# Mutations in an antibody Fv modelled against a DUF4351 domain

An arginine projecting from a target helix, with a second arginine one turn away, marked the site examined here. The target was a DUF4351 domain-containing protein from Cyanophyceae, possibly one domain of it, and the binder was an antibody Fv.

Target sequence: MKESVIYQEIKEEGRQEGEANLVLRQLNRRIGEISAELSANIQSLSLENLENLGEALLDFQSVEDLEQWLENERF

Starting Fv: VH: QVQLQQSGGGLVQPGGSMKIFCAASGFTFEGPLMDWVRQSPEKGLEWVAEILIFGKSLETYYAESVKGRFTITRDDSKSRMSLQMNSLRAEDTGIYYCSGRAGNYFYWGQGTTVTVSS VL: DIQLTQTPLSLPVSLGDQASISCRSSQSLDSLAGFTQMHWYLQKPGQSPKLLIYKVSKRASGVPDRFSGSGSGTDFTLKISSVEAEDLGVYFCSQEFINITFGGGTKLEIK

A model of the two together, with the target as the first chain:
């Protein structure tokens, strides 16, 4: 493999996990610690849904807002 | 390999202002997160500021010690990040590093020295 | 803020020795989903910190397999199975759970 291909693989391999961790950090800063169940749910989201949540969390004031958002995404 | 190039810095009097820069060379910024971290003998490595671009959202966060005095900005079209530092104090003296993350890949700048002294 | 305490502050070794560096956090770094953003860096004189280990145990690109990381909860360890001259410098742990913090450093130096 060429070095540039390996670099791109390292970036993509960790991308979903990295964005999930970033969202969890942002949520903690904004609404405090969240449950293991909610954390696991967020860690399972697609990149698209993580990025949508990253925008939406800016308006959250409580864990109930997160719960409502996650419920709406399932439908 | 991803490389960050830093510029700016130098000597400034207390109460003064300074702007330092971080740029990608040979690549564009990737990943949502960029940070400034500073190092001094008294406090070691200390996180200073963070800027996130996440979809259409942009958020900034600051250490309490610099909040209200420092402003982080990021321009991905120029692959450039800057830190505007106002109302500088002696305790702001140190080596300032920019750093970024793309997935599991971490990258750092070479450091730029800011000295706040009369 | 989460405080990270490194021990020892200085670790004198002979080349070829095994070395072990400890990082202890003031609170657990385990997420309820099991992810941990604990990293190890090496800083050589006049250089910026360079990543060695990310997410507790994963070696960064180009890092030799003599470096290994382990731990969970509040206790984390970096091991060097056989110290070489290029390994000398200051080692830092860091975490980025809520905000980024760093350990105070461990200087690996020749006896």
């Amino acid at each position: 493999m060429k070095e540039s291909v390996i670099y791109q693989e390292i970036k993509e391999e960790g991308r979903q996990e990295g964005e999930a961790n970033l969202v969890l950090r942002q949520l903690n800063r904004r609404i405090g610690e969240i449950s293991a169940e909610l954390s696991a749910n967020i860690q399972s989201l697609s990149l698209e849904n993580l990025e949508n949540l990253g925008e939406a969390l800016l308006d959250f004031q409580s864990v109930e807002d997160l719960e409502q958002w996650l419920e709406n995404e399932r439908f | 390999q991803v490389q960050l190039q830093q510029s700016g810095g130098g000597l400034v009097q207390p109460g003064g202002s300074m702007k330092i820069f971080c740029a990608a060379s040979g690549f564009t910024f990737e990943g949502p997160l960029m940070d400034w971290v500073r190092q001094s003998p008294e406090k070691g490595l200390e996180w200073v500021a963070e800027i996130l671009i996440f979809g259409k959202s942009l958020e900034t966060y600051y250490a309490e010690s610099v909040k209200g005095r420092f402003t982080i900005t990021r321009d991905d079209s120029k692959s450039r990040m800057s830190l505007q530092m106002n109302s500088l104090r002696a305790e702001d003296t140190g080596i300032y590093y920019c750093s970024g993350r793309a997935g599991n890949y971490f990258y750092w700048g070479q450091g730029t020295t800011v000295t706040v002294s009369s | 803020d989460i405080q990270l305490t490194q021990t020892p502050l200085s670790l004198p070794v002979s080349l070829g020795d095994q070395a072990s560096i400890s990082c202890r956090s003031s609170q657990s770094l385990d997420s309820l989903a099991g992810f941990t953003q604990m990293h190890w860096y090496l800083q050589k004189p006049g250089q910026s910190p360079k990543l060695l280990i990310y997410k507790v145990s994963k070696r960064a690109s180009g890092v030799p397999d003599r470096f290994s990381g382990s731990g969970s909860g509040t206790d984390f360890t970096l091991k060097i199975s056989s110290v070489e001259a290029e390994d000398l410098g200051v080692y830092f742990c860091s975490q980025e759970f809520i905000n980024i913090t760093f350990g105070g450093g461990t200087k690996l130096e020749i006896k």

Nothing was measured in the laboratory: the structures were computed, and each effect was judged from the modelled interface. Numbering is sequential along each chain. Binder residues carry the prefix VH or VL, and unprefixed residues belong to the target. Each variant was compared with the reference, the best design up to that point. Because mutations came in groups, all explanations are inferences.

## VH F54I/S57I and VL G34A/I98T

Predicted affinity rose, and this variant became the reference. In CDR-H2, VH Ile54 kept part of the phenylalanine's footprint, touching Leu22, Val23 and Glu51. VH Ile57 packed against Glu55 and Leu58, where serine had made only glancing contact. That added nonpolar surface may have outweighed the loosened hold of VL Thr98 on Asn28 and Arg29. VL Ala34 made no lasting contact.

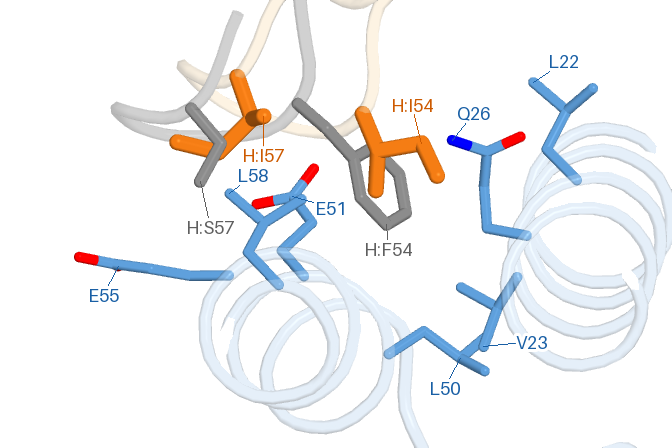
VH F54I/S57I near Leu22, Val23, Glu55 and Leu58, with old side chains gray, new ones orange and target residues blue. Only one of the repeated predictions is pictured each time, with dashes for its possible hydrogen bonds; the text follows the consensus of the predictions, so the two can differ.

## VH E50Y and VL L32F/A33L/F35H

The calculation disfavored this variant. VH Glu50 had formed salt bridges with Arg25 and Arg29, whereas tyrosine only hydrogen-bonded to Arg29. VL Glu96 also lost Arg25. All three new CDR-L1 residues gained contacts, including packing on Leu24 by VL Phe32 and VL Leu33, but these apparently could not replace the charge pairing.

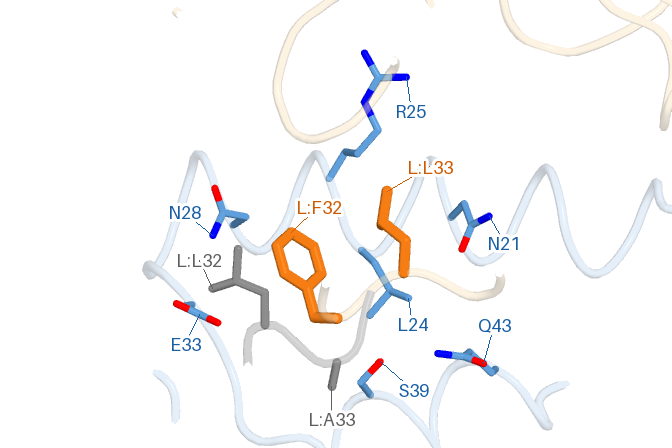
VL L32F/A33L near Asn21, Leu24, Arg25 and Asn28.

## VH G55N and VL L32K/F35N/F97N

Predicted affinity fell sharply. No reliable complex emerged, so new contacts could not be assessed. Three hydrophobic side chains had become polar, including VL Leu32, which had rested on Glu33, and VL Phe97, which had rested on Asn28.

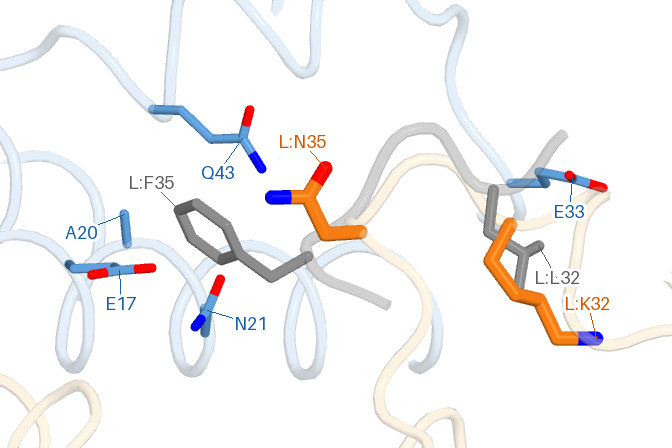
VL L32K/F35N near Glu17, Asn21 and Glu33.

## VH E50W and VL A34Q/E96Q/F97D

These mutations were predicted to impair binding severely, and the binding mode became uncertain. Both glutamates that paired with Arg25, VH Glu50 and VL Glu96, were gone. The new aspartate in CDR-L3 evidently did not compensate.

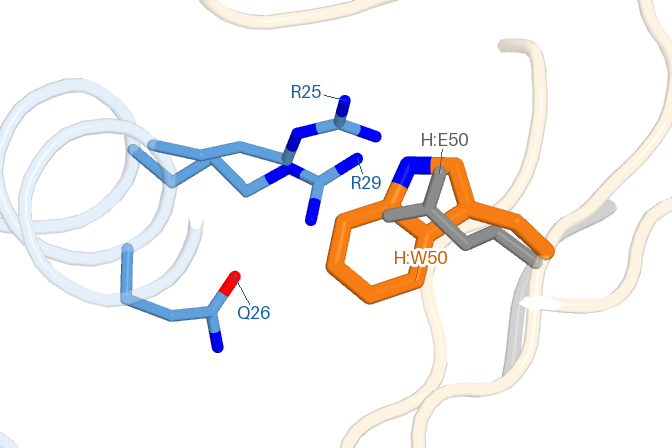
VH E50W, laid onto the reference pose, near Arg25 and Arg29.

## VL F35S/E96W/N99S

This variant was inferior by the score. In CDR-L3, VL Trp96 lost the glutamate's salt bridge and backbone hydrogen bond to Arg25, and VL Ser99 lost the asparagine's hydrogen bond to Arg29. Weaker engagement of the arginines probably outweighed new hydrogen bonds from VL Ser35 to Glu17.

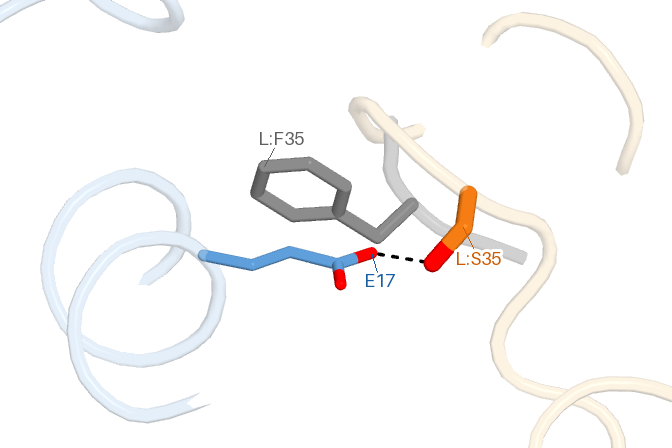
VL F35S near Glu17, with the old binder laid onto the new pose.

## VH L52Y and VL A33V/E96D

Predicted affinity fell. VL Asp96 kept the backbone hydrogen bond to Arg25 but not the salt bridge, suggesting that the shorter acid could not reach. VH Tyr52 added a hydrogen bond to Gln26, while VH Ile54 slipped off Val23 and VL Val33 made no stable contact.

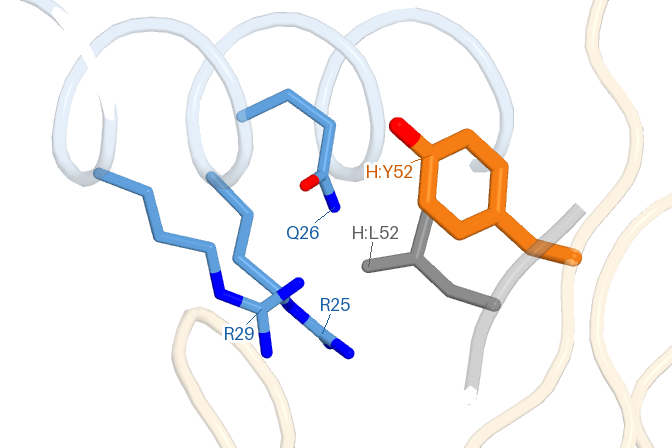
VH L52Y near Arg25, Gln26 and Arg29.

## VH P32H and VL F35L/E96G

The calculation strongly disfavored this combination and gave no dependable pose. VH Pro32 in CDR-H1 had packed on Leu22, and glycine left no acid in place of VL Glu96 to pair with Arg25. Either change could have been responsible.

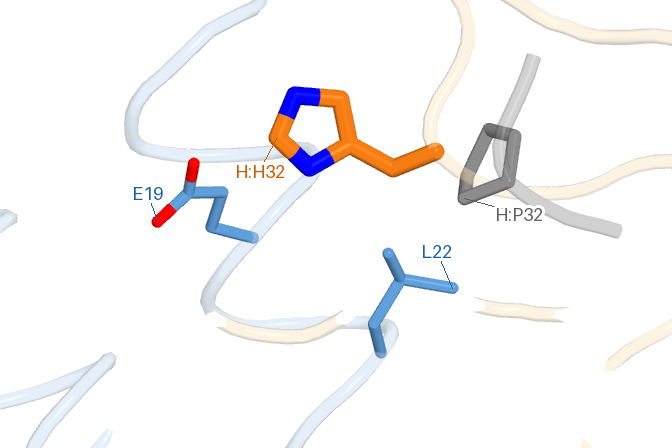
VH P32H near Glu19 and Leu22.

## VH G55I and VL A33Q/F35I

Binding was predicted to be impaired. VH Ile55 packed on Glu51, but VH Ile54 moved from Val23 and Glu51 to Gln26 and Gly54, and VH Ile57 lost Glu55. Replacing a flexible glycine with a branched residue may have distorted CDR-H2. Neither VL mutation made firm contact.

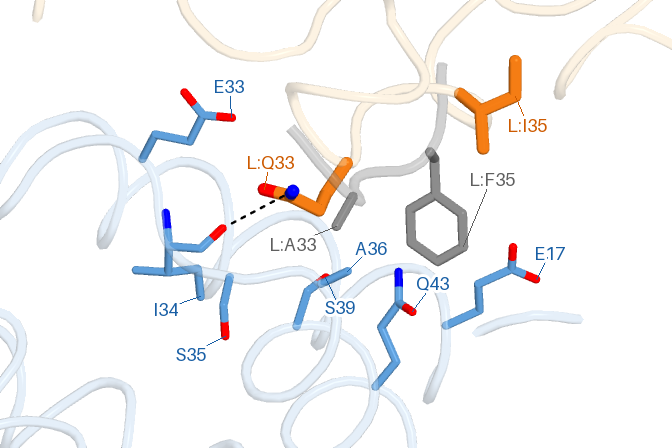
VL A33Q/F35I near Glu17, Ala36 and Ser39.

## VH E50L/I57V and VL T98V

The variant was far inferior by the score, with no trustworthy complex. Leucine could not reproduce the salt bridges of VH Glu50 to both arginines, a likelier cause than the modest shortening of VH Ile57 beside Glu55 and Leu58.

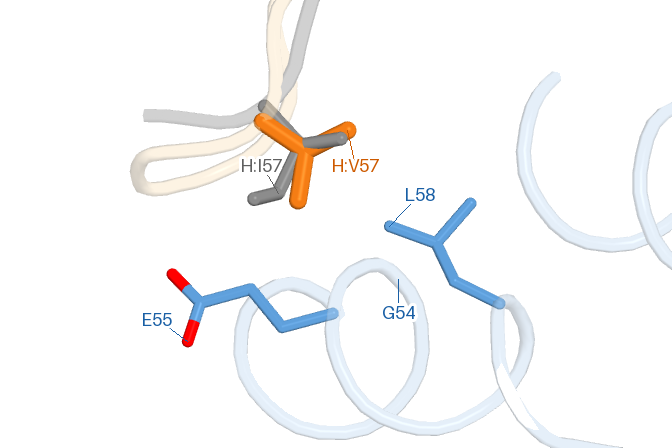
VH I57V near Gly54, Glu55 and Leu58.

## VH L52D/I57K and VL A33G/T98V

Predicted affinity dropped steeply. VH Asp52 gained a salt bridge to Arg29 and a hydrogen bond to Gln26, and VL Val98 engaged Asn28 and Arg29. However, VH Leu33 lost Leu22, VH Ile54 lost Val23 and Glu51, and VH Lys57 kept only Leu58. New charges in CDR-H2 may have disturbed the neighboring hydrophobic packing.

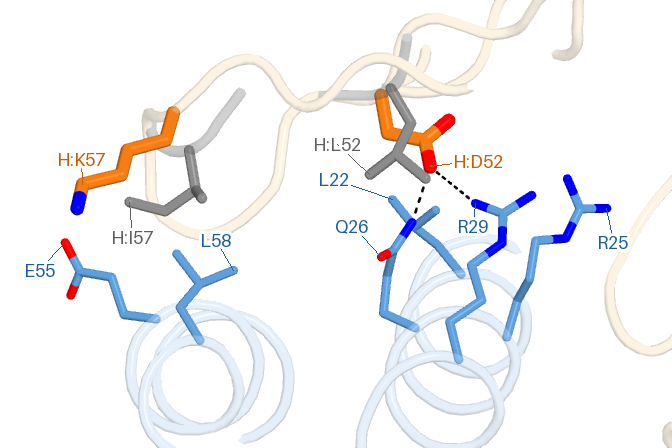
VH L52D/I57K near Leu22, Gln26, Arg29 and Leu58.

## VH P32V/L33K/E50Q and VL L32M

A large impairment of binding was predicted, and the pose was unresolved. Both CDR-H1 residues covering Leu22 had changed. VH Gln50 neutralized an acid while VH Lys33 added a positive charge near Arg25, a plausible electrostatic mismatch.

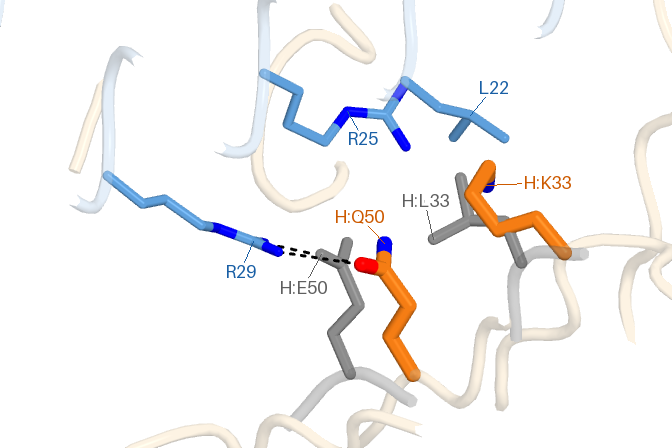
VH L33K/E50Q near Leu22, Arg25 and Arg29.

## VH P32I/E59Y and VL S31R/N99L

This set was heavily disfavored by the calculation and could not be placed reliably. It removed the proline against Leu22 and the asparagine that hydrogen-bonded to Arg29. It also put bulkier side chains at VH Glu59 and VL Ser31, which had only grazed the target.

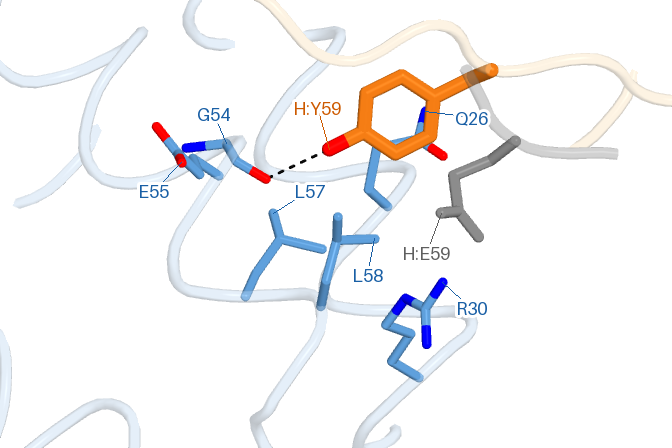
VH E59Y near Gln26, Arg30 and Leu58.

## VH L33I and VL F97E/I100V

By the score, this variant was inferior. VH Ile33 only brushed Leu22, where leucine had packed, so side-chain shape seemed to matter. VL Glu97 gave up the phenylalanine's contact with Asn28 without forming a salt bridge to Arg25, which VL Val100 also merely grazed.

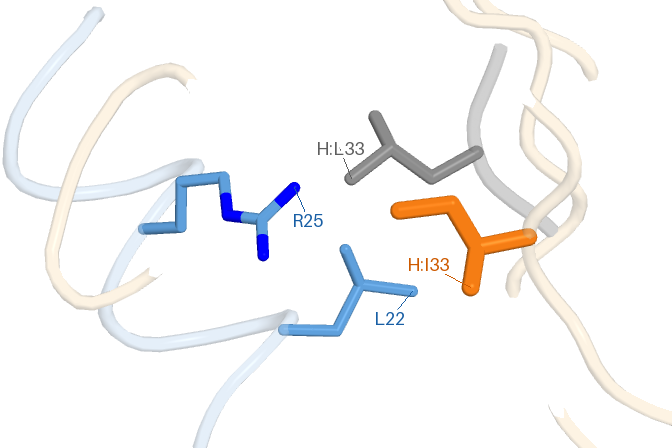
VH L33I near Leu22 and Arg25.

## VH L52R and VL S31G/T98I

Predicted affinity fell markedly, and no credible pose remained. VH Leu52 had lain against Gln26, between the two target arginines, where another arginine would probably be repelled. The two VL positions had made only marginal contacts.

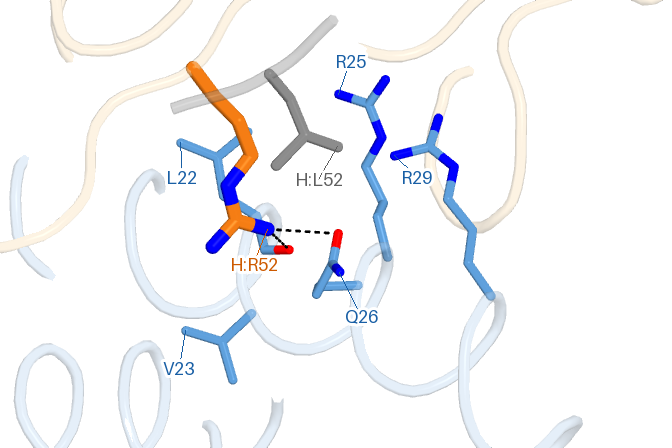
VH L52R near Arg25, Gln26 and Arg29.

## VH A102D and VL L32W/I100P

These mutations were predicted to improve binding, and the variant became the reference. In CDR-H3, VH Asp102 formed a salt bridge with Lys11, where alanine had held no stable contact, which offered the clearest explanation. VL Trp32 traded packing on Glu33 for light contact with Asn28, Ser39 and Gln43. VL Pro100 grazed Arg25, and VL Ala34 gained a backbone hydrogen bond to Gln43.

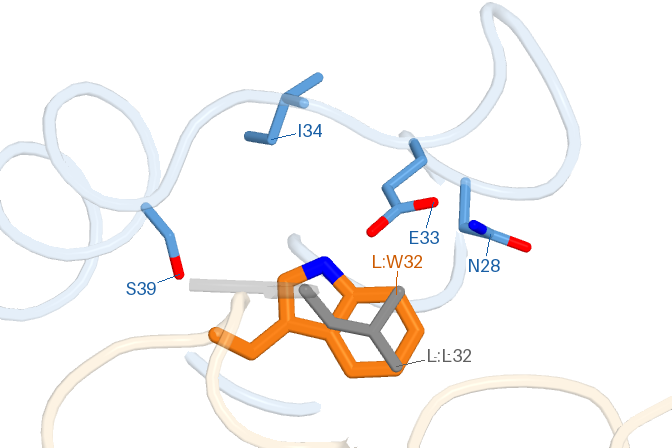
VL L32W near Asn28, Glu33 and Ser39, with the old binder laid onto the new pose.

## VH G31I/L52T/R101Q and VL A33G

The calculation favored this variant, which was carried forward. VH Thr52 hydrogen-bonded to Gln26, as tyrosine and aspartate had in disfavored variants, so that bond alone was an insufficient explanation. The other three new residues made no lasting contact. Elsewhere, Arg25 gained a salt bridge from VH Asp35 and packing from VH Leu33, perhaps reflecting a closer fit. VL Ser31 gained a backbone hydrogen bond to Ser39, while some contacts with Tyr7, Asn21 and Gln43 were lost.

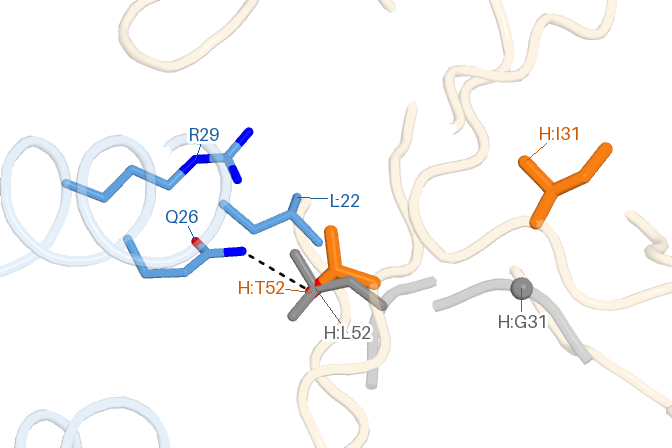
VH L52T/G31I near Leu22, Gln26 and Arg29.

## Final design and preferences of the site

This last reference was the best design overall, far superior to the start by the score and with a confidently predicted interface. It carried VH G31I/L52T/F54I/S57I/R101Q/A102D and VL L32W/A33G/G34A/I98T/I100P.

Final Fv: VH: QVQLQQSGGGLVQPGGSMKIFCAASGFTFEIPLMDWVRQSPEKGLEWVAEITIIGKILETYYAESVKGRFTITRDDSKSRMSLQMNSLRAEDTGIYYCSGQDGNYFYWGQGTTVTVSS VL: DIQLTQTPLSLPVSLGDQASISCRSSQSLDSWGAFTQMHWYLQKPGQSPKLLIYKVSKRASGVPDRFSGSGSGTDFTLKISSVEAEDLGVYFCSQEFTNPTFGGGTKLEIK

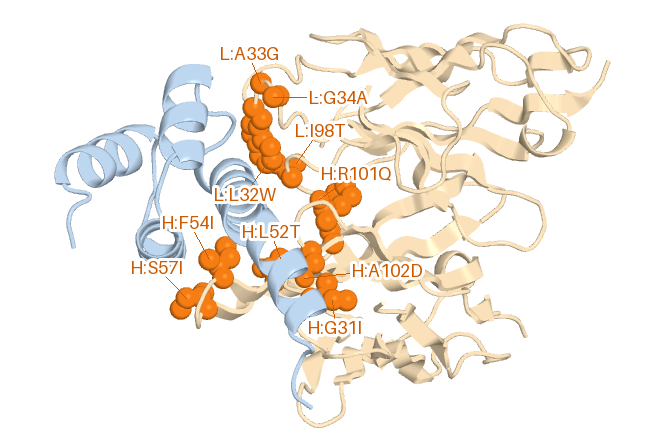
The final complex, with the target pale blue, the binder pale orange and mutated side chains as orange spheres.

The predictions favored acids around the target's basic residues: VH Asp35, VH Glu50 and VL Glu96 at Arg25, VH Glu50 again at Arg29, and VH Glu30 and VH Asp102 at Lys11. Hydrogen bonds came from VL Asn99 to Arg29 and from VH Thr52 and VH Tyr61 to Gln26, while VL Lys55 paired with Glu17.

Nonpolar side chains completed the modelled interface. VH Pro32, VH Leu33 and VH Ile54 covered Leu22, with the isoleucine also reaching Val23. VH Ile57 lay on Glu55, and VL Trp32 settled against Asn21, Leu24 and Arg25.

Every variant that replaced VH Pro32, VH Leu33, VH Glu50 or VL Glu96 was disfavored, although none changed these positions alone. The predictions also argued against a charged residue in place of VH Thr52, a side chain at VH Gly55, and new contacts gained at the cost of the arginine salt bridges or the packing on Leu22 and Val23.